# Nanobody substitutions against a secretion system C-terminal sorting domain-containing protein

The target is a secretion system C-terminal sorting domain-containing protein from Bernardetia.

Target sequence: MNISKLIFALIFTLGFTFNSFATNVNTIKDVNEFTTTFSTKINNQATANIQNNQGTVIVTLTNEQGNILQERTITSENIKYTISLESLPKGTYFLQVRGEEKSSYETYYVN

Starting nanobody, numbered sequentially along the chain shown: QVQLQQSGGGLVQAGGSLRLSCAASGRTSSILSMGWFRQAPGKEREFVGGIIIVTSFPTYADSVRGRFTISRDDAKATVYLQMNSLKPEDTAVYYCATSDQFIRLSSEERYEIWGQGTQVTVSS

Folding the sequences together gives this model.
Amino acid sequence: MNISKLIFALIFTLGFTFNSFATNVNTIKDVNEFTTTFSTKINNQATANIQNNQGTVIVTLTNEQGNILQERTITSENIKYTISLESLPKGTYFLQVRGEEKSSYETYYVN
Amino acid sequence: QVQLQQSGGGLVQAGGSLRLSCAASGRTSSILSMGWFRQAPGKEREFVGGIIIVTSFPTYADSVRGRFTISRDDAKATVYLQMNSLKPEDTAVYYCATSDQFIRLSSEERYEIWGQGTQVTVSS
């Protein structure tokens, strides 16, 4: 069930003004309850499986020195985002999925 | 939200040691990168050292390598900077900083949350 936005209340100030309607603006904080599951490394690929995304998440692949190797903004509700680790130098890599209030990551090793 | 509380500074003679503490509170599980920086009077703030939390992989500036060591106490959500063989040029205000991203540890602009700073003074 989607949470729909409520009608904005018209606010009148100063003396008696005509208020046609007083509607409560229920500013429900839309918590993006997306989930992420990460693959094991298969065929030198890393996958973030993002589900139930109701907002914007950012996927990054970084190396252990902190360089961003890939970055993508995801607005799809469900997506398998796959990154190739082929041709990367030996080392440790982090695949992180960040939303406004939560994030998760998985560590990948390239031998 | 994350908050950082620093402690452990002070006055020490050259050749001595100090241990700085950076205690995190709040959503500490969101912390992925932590760095130590310092600023001497009249100088720009500079990187001292840092760690990637999940691996405890440390990085140090050349000027402190071999003398300073970063360690951690996960139960207290605290990172330490052990400073040995202190020199007068180590005199500065020391800051800890954290990020909820995997970052290049020396890039001070990448840190979102900063401690209040602690003074270290090394006398000759």
């Amino acid at each position: 069930m989607n949470i729909s936005k409520l009608i904005f209340a018209l606010i009148f100030t100063l003396g008696f003004t005509f208020n046609s309607f007083a509607t409560n603006v229920n500013t429900i904080k839309d918590v993006n309850e997306f989930t992420t599951t990460f693959s094991t490394k298969i065929n030198n690929q890393a996958t973030a499986n993002i589900q139930n995304n109701q907002g914007t998440v950012i996927v990054t692949l970084t190396n252990e020195q902190g360089n961003i190797l890939q970055e993508r903004t995801i607005t799809s509700e469900n997506i398998k985002y796959t990154i190739s680790l082929e041709s990367l130098p030996k080392g440790t890599y982090f695949l992180q999925v960040r939303g406004e209030e939560k994030s998760s990551y998985e560590t990948y090793y390239v031998n | 939200q994350v908050q950082l509380q620093q402690s452990g500074g002070g006055l020490v003679q050259a050749g001595g040691s100090l241990r700085l503490s950076c205690a995190a509170s709040g959503r500490t599980s969101s912390i992925l990168s932590m760095g130590w920086f310092r600023q001497a009077p009249g100088k720009e703030r500079e990187f001292v050292g840092g760690i990637i939390i999940v691996t405890s992989f440390p990085t140090y500036a050349d000027s402190v390598r071999g003398r300073f060591t970063i360690s951690r106490d996960d139960a207290k959500a605290t990172v330490y900077l052990q400073m040995n063989s202190l020199k007068p040029e180590d005199t500065a205000v020391y800051y800890c900083a954290t990020s909820d991203q995997f970052i290049r540890l020396s890039s001070e602009e990448r840190y979102e949350i900063w401690g209040q700073g602690t003074q270290v003074t090394v006398s000759s």

Every structure and every verdict here comes from computation; nothing was measured.

1. The starting design is the first parent sequence. What happens if it takes p.Leu32Ile in CDR1 plus p.Phe102Ile and p.Arg104Val in CDR3? The variant is predicted to be harmful, by a plain margin, so the parent sequence stays. In the parent, the binder's Leu32 lies against target Tyr105, Phe102 covers target Thr62, Phe94 and Tyr105, and Arg104 rests on Gly66 while hydrogen-bonding to Asn67. The model gives no dependable pose for the variant, so its new contacts can't be read. One likely factor is that isoleucine has no aromatic ring and valine's side chain cannot hydrogen-bond, but the three substitutions can't be separated.

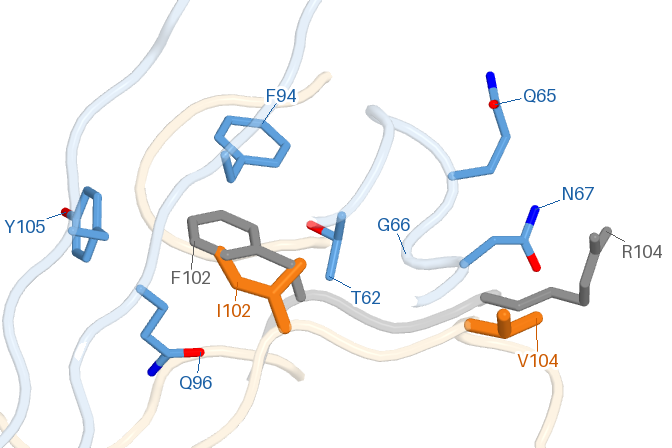
Binder substitutions p.Phe102Ile and p.Arg104Val, old side chains gray and new ones orange, near target residues in blue that include Phe94, Tyr105 and Asn67. The close-ups each come from a single predicted structure, whose polar contacts are dashed; only those that persist from model to model count as bonds in the text.

2. Does the parent sequence tolerate p.Val54Ala in CDR2 plus p.Phe102Glu in CDR3? This pair is predicted to be plainly harmful and is not carried forward. Val54 touches target Phe94 and Tyr105, the same two aromatic residues that Phe102 covers along with Thr62. Alanine offers less surface, and glutamate brings a negative charge to a largely apolar patch, which probably suits it poorly. The complex is not confidently placed, so how the blame divides is unknown.

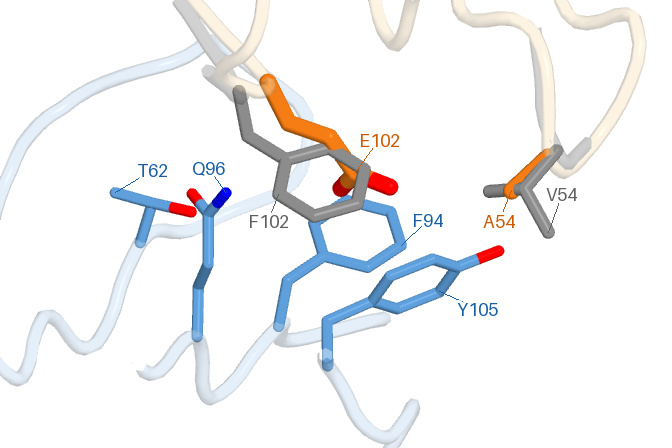
Binder substitutions p.Val54Ala and p.Phe102Glu, laid onto the earlier pose, near target Thr62, Phe94, Gln96 and Tyr105.

3. What about p.Arg104Trp plus p.Arg110Pro, both in CDR3? Harmful again is the prediction, and clearly so; the starting design remains the parent sequence. Arg104 contacts Gly66 and hydrogen-bonds to Asn67 in a target loop, whereas Arg110 only grazes target Ile68. Tryptophan swaps a long, charged chain for a bulky, mostly apolar ring, perhaps a poor match for that loop. Without a trustworthy pose, the effect of proline at 110 stays open.

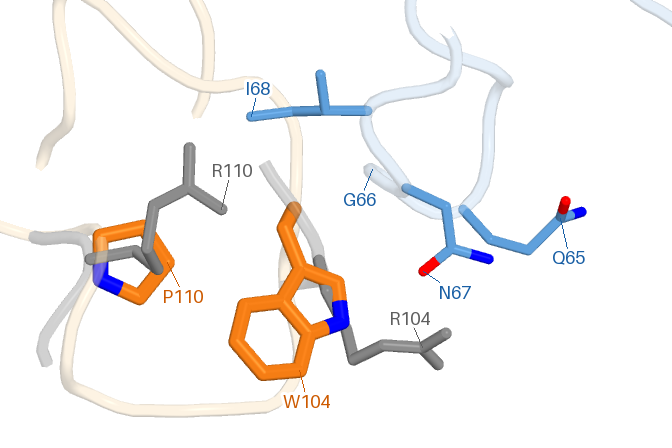
Binder substitutions p.Arg104Trp and p.Arg110Pro, laid onto the earlier pose, near target Gln65, Gly66, Asn67 and Ile68.

4. Now take p.Ser29Asp in CDR1, p.Ile53Leu in CDR2 and p.Ser106Asp in CDR3. What do they do together? The variant is predicted to be helpful, by a plain margin, and it becomes the new parent sequence. None of the three residues has a steady target contact before or after. Elsewhere, Arg104 now also packs against target Asn67, while Ile52 and Thr55 lose their contacts with Phe94. These mixed shifts don't explain the gain, and no single substitution can claim it.

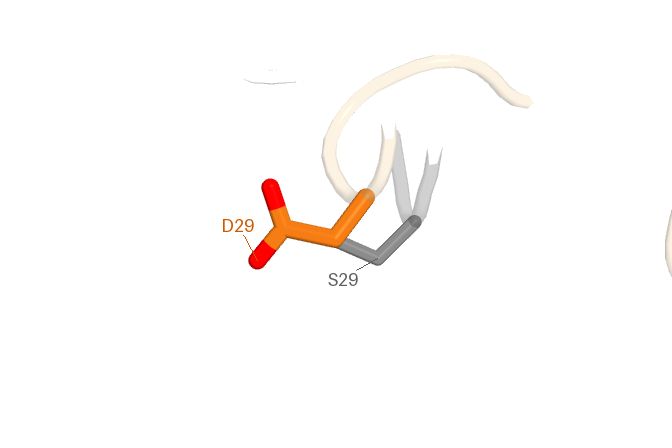
Binder substitution p.Ser29Asp, with no target residue close enough to be drawn.

5. Can the new parent sequence accept p.Asp100Pro plus p.Gln101Ala, side by side in CDR3? The pair is predicted to be plainly harmful, and the parent sequence holds. Position 100 keeps its backbone hydrogen bond to target Gln96, and proline even gains contact with Arg98. Gln101, however, both packs on and hydrogen-bonds to Arg98, and the small, apolar alanine leaves only marginal contact there. Arg104 also loses its packing on Gly66 and Asn67, though Phe102 gains contacts with Thr62 and Gln96. The lost polar partner for Arg98 may matter, but the two substitutions are not isolated.

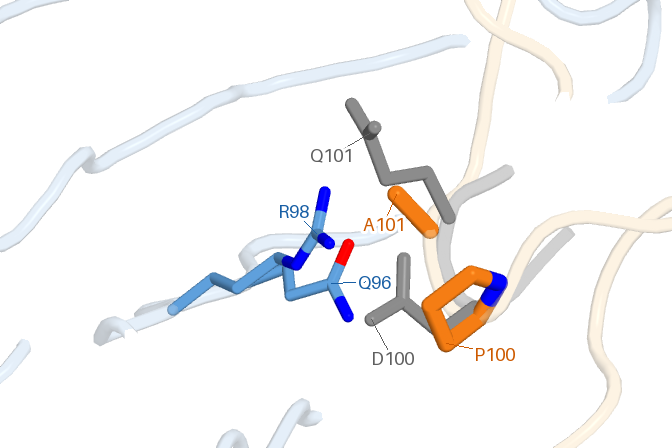
Binder substitutions p.Asp100Pro and p.Gln101Ala near target Gln96 and Arg98.

6. Suppose p.Asp100Pro comes instead with p.Phe57Tyr in CDR2 and p.Glu108Pro in CDR3. Better or worse? Predicted to be harmful, again plainly, this variant is dropped. Positions 57 and 108 have no steady target contact with either side chain, and the backbone hydrogen bond from position 100 to Gln96 persists. The visible loss is the hydrogen bond between Gln101 and target Arg98. That may contribute, but the contacts don't show which substitution is responsible.

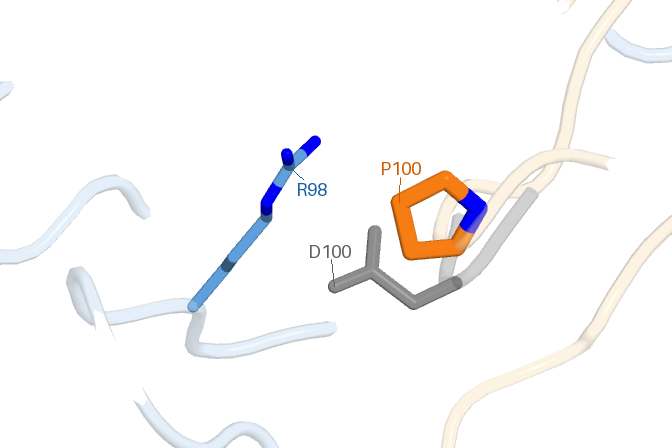
Binder substitution p.Asp100Pro near target Arg98.

7. Does it help to keep p.Phe57Tyr and p.Asp100Pro but add p.Met34Ala in CDR1? Here too the variant is predicted to be harmful by a clear margin, leaving the parent sequence unchanged. Yet several contacts improve: Tyr57 packs on target Glu64 and Gln65 and hydrogen-bonds to Gln65, Ile52 and Thr55 regain Phe94, and Phe102 regains Thr62. Against that, Gln101 loses its hydrogen bond to Arg98, and Arg104 loses Gly66 and Asn67. Residue 34 touches nothing on the target in either form. The contact list alone doesn't settle why the balance is unfavorable.

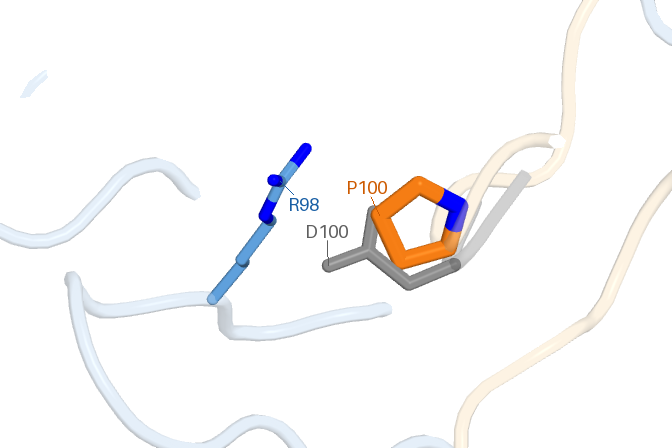
Binder substitution p.Asp100Pro near target Arg98.

8. What if larger or more flexible apolar side chains are placed through p.Val54Phe in CDR2 plus p.Phe102Met and p.Ile103Phe in CDR3? The result is predicted to be strongly harmful, and the parent sequence stays. Val54 and Phe102 both contact target Phe94 and Tyr105, while Ile103 only skims Gln65 and Gly66. Phenylalanine at 54 may be too large for its place, and methionine gives up the ring at 102. No reliable pose emerges to test either idea.

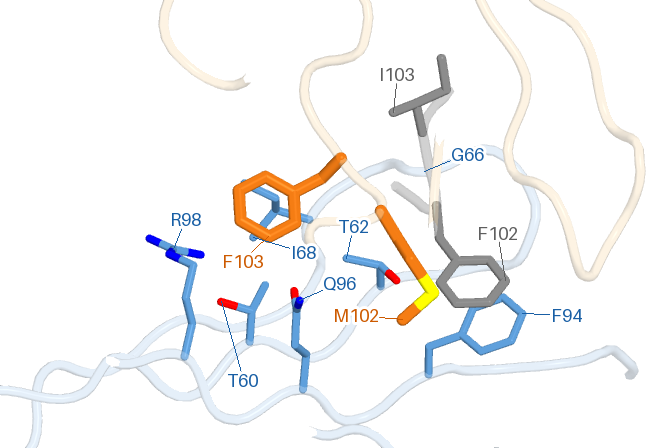
Binder substitutions p.Phe102Met and p.Ile103Phe near target residues including Thr62, Gly66, Phe94 and Arg98.

9. How does the parent sequence respond to p.Phe57Tyr plus p.Pro58Thr, neighbors in CDR2? This variant is predicted to be strongly helpful, and it is the new parent sequence. Phe57 had no steady target contact; Tyr57 packs on target Glu64. Residue 58 touches nothing before or after. Nearby, Thr55 gains a hydrogen bond to Glu64, and both Ile52 and Thr55 pack on Phe94. In exchange, Arg27 loses its hydrogen bond to the backbone of Glu101, and Arg104 loses its packing on Asn67. The fuller CDR2 contact plausibly drives the gain, although the pair is never split.

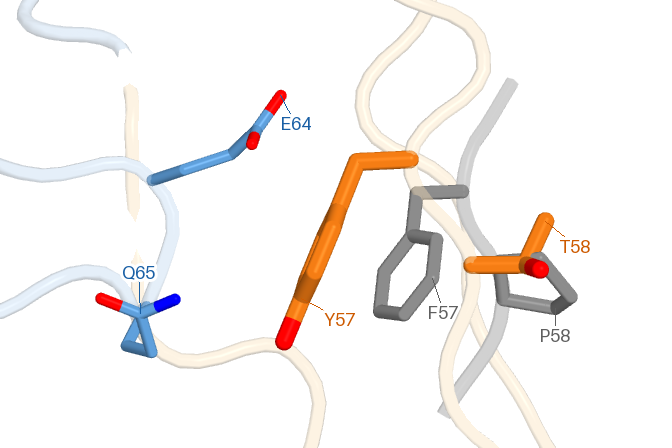
Binder substitutions p.Phe57Tyr and p.Pro58Thr near target Glu64 and Gln65.

10. With that parent sequence, what do p.Gln101Glu and p.Phe102Tyr do in CDR3? Together they are predicted to be strongly harmful, and neither is kept. Gln101 packs on target Arg98, and Phe102 covers Thr62, Phe94 and Tyr105. Glutamate might be expected to attract the arginine, so charge alone doesn't explain the result. Tyrosine keeps the ring but adds a polar hydroxyl, perhaps unwelcome in this apolar contact. The pose is too uncertain to say more.

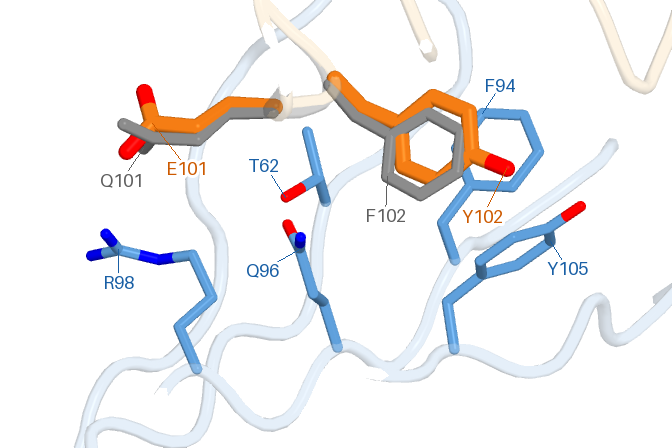
Binder substitutions p.Gln101Glu and p.Phe102Tyr, laid onto the earlier pose, near target residues including Phe94, Arg98 and Tyr105.

11. Can p.Tyr57Ser in CDR2 be combined with p.Asp100Met and p.Phe102Leu in CDR3? Strongly harmful is the prediction, so the parent sequence carries on. Tyr57 packs on target Glu64, Asp100 makes its backbone hydrogen bond to Gln96, and Phe102 sits on Thr62, Phe94 and Tyr105. Serine is much smaller than tyrosine, and leucine is apolar but not aromatic, so both probably surrender contact. With no settled pose, their shares can't be told apart.

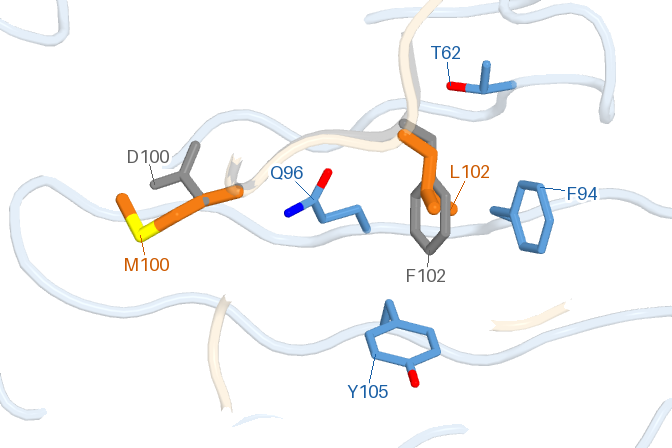
Binder substitutions p.Asp100Met and p.Phe102Leu, laid onto the earlier pose, near target Thr62, Phe94, Gln96 and Tyr105.

12. Is p.Tyr57Phe in CDR2 acceptable alongside p.Asp100Pro and p.Gln101Arg in CDR3? The variant is predicted to be strongly harmful and goes no further. Phe57 still packs on target Glu64, and position 100 still forms its backbone hydrogen bond to Gln96. The clearest change is at 101, where the new arginine packs on target Arg98 and sets two positive charges close together. Their repulsion is a reasonable suspect, though not an isolated one.

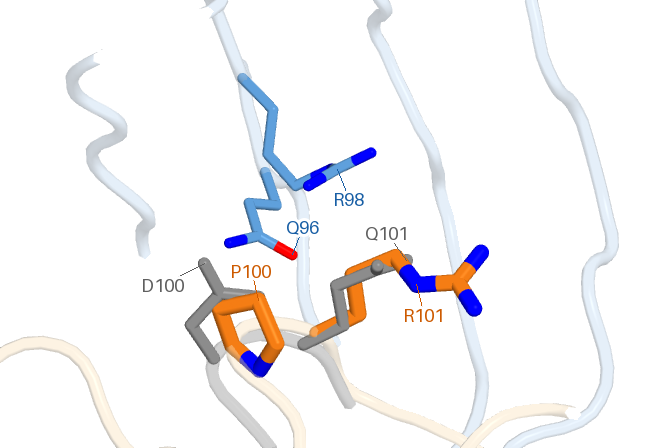
Binder substitutions p.Asp100Pro and p.Gln101Arg near target Gln96 and Arg98.

13. What follows from p.Leu32Lys in CDR1, p.Tyr57Ser in CDR2 and p.Ile103Met in CDR3? This trio is predicted to be strongly harmful, and the parent sequence is untouched. Leu32 packs on target Tyr105, Tyr57 packs on Glu64, and Ile103 is only marginally near Gln65 and Gly66. Lysine puts a charge where an apolar side chain was, and serine shortens the reach at 57; either could hurt. The model finds no firm pose that would decide between them.

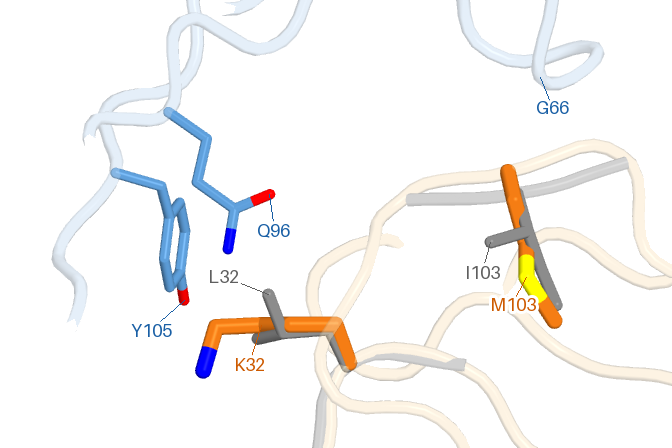
Binder substitutions p.Leu32Lys and p.Ile103Met, laid onto the earlier pose, near target Gly66, Gln96 and Tyr105.

14. If position 32 stays apolar but grows, as in p.Arg27Thr plus p.Leu32Phe, both in CDR1, does the variant hold up? It is predicted to be harmful, and strongly so; the parent sequence remains. Arg27 now only brushes target Glu101, while Leu32 packs on Tyr105. Phenylalanine is bulkier than leucine and may not fit the same space, but the uncertain pose leaves this untested.

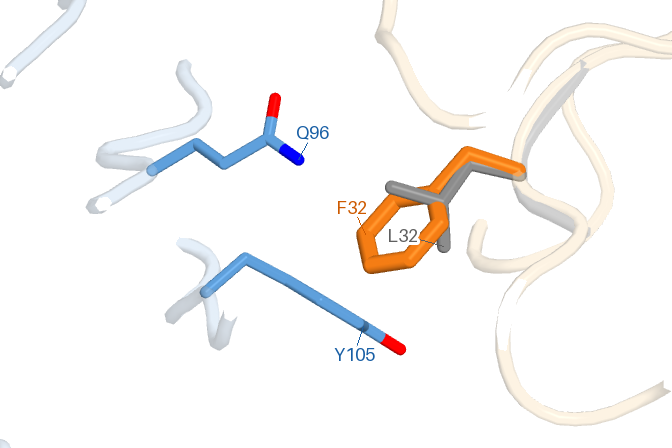
Binder substitution p.Leu32Phe, laid onto the earlier pose, near target Gln96 and Tyr105.

15. Could a positive charge facing Glu64 pay off, through p.Tyr57Arg in CDR2 with p.Gln101Gly and p.Asp106Pro in CDR3? The combination is predicted to be strongly harmful and is set aside. Tyr57 packs on target Glu64 and Gln101 on Arg98; Asp106 has no steady contact. Glycine has no side chain to cover Arg98, which may outweigh any attraction between Arg57 and Glu64. Again, no confident arrangement supports a finer reading.

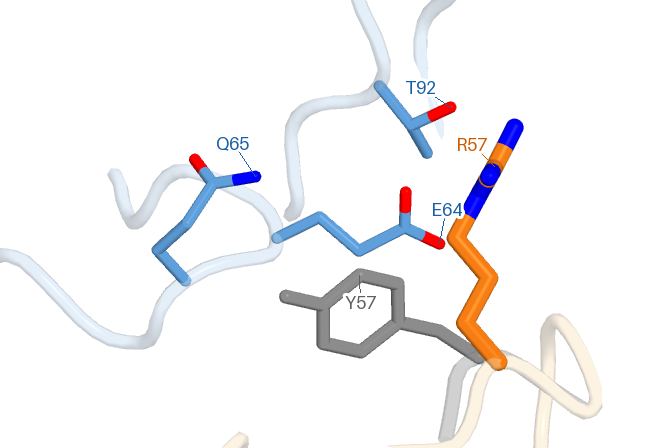
Binder substitution p.Tyr57Arg, laid onto the earlier pose, near target Glu64, Gln65 and Thr92.

16. And p.Tyr57Asp in CDR2 plus p.Ile103Asn in CDR3? Once more the pair is predicted to be strongly harmful, and the parent sequence stands. Tyr57 packs on target Glu64, and Ile103 lies at the edge of Gln65 and Gly66. Aspartate removes the ring and brings a negative charge toward the negative Glu64, a likely source of repulsion. The contribution of asparagine is unknown, since the pose is unreliable.

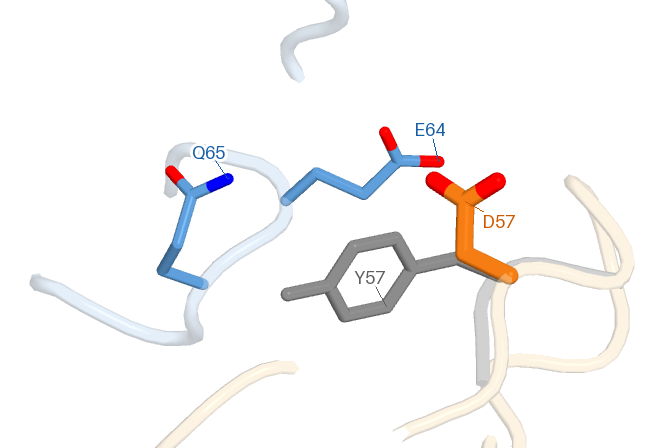
Binder substitution p.Tyr57Asp, laid onto the earlier pose, near target Glu64 and Gln65.

The best design overall is the variant from paragraph 9. It carries p.Ser29Asp + p.Ile53Leu + p.Phe57Tyr + p.Pro58Thr + p.Ser106Asp and is predicted to be strongly helpful relative to the starting design.

Final sequence: QVQLQQSGGGLVQAGGSLRLSCAASGRTDSILSMGWFRQAPGKEREFVGGIILVTSYTTYADSVRGRFTISRDDAKATVYLQMNSLKPEDTAVYYCATSDQFIRLDSEERYEIWGQGTQVTVSS

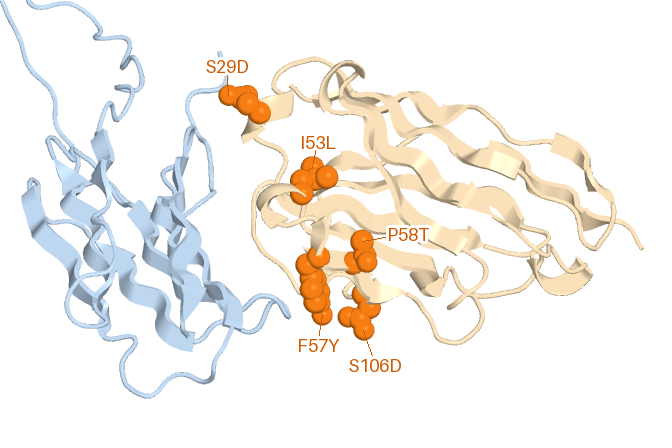
The whole final complex, with the target pale blue, the binder pale orange, and the side chains that differ from the start shown as orange spheres.

What does this target want from a binder? The predictions favor an apolar core on target Phe94 and Tyr105, built from Leu32, Ile52, Val54 and Phe102. At 102 they favor phenylalanine: isoleucine, leucine, methionine, tyrosine and glutamate all appear in harmful variants. Leucine at 32 and valine at 54 likewise outlast every replacement tried, whether similar, larger, smaller or, at 32, charged.

Around that core, polar contacts matter. Tyr57 and Thr55 meet Glu64, Gln101 covers Arg98, and Arg104 reaches Gly66. The predictions favor tyrosine at 57, a neutral glutamine at 101 and arginine at 104. They advise against proline at 100, which is harmful in all four variants that carry it even though the backbone hydrogen bond to Gln96 survives. Substitutions away from the contacts, as at 29, 53 and 106, can still help for reasons the contacts don't reveal.

Some doubt remains throughout, because every variant combines substitutions. These are preferences to test one at a time, not proven rules.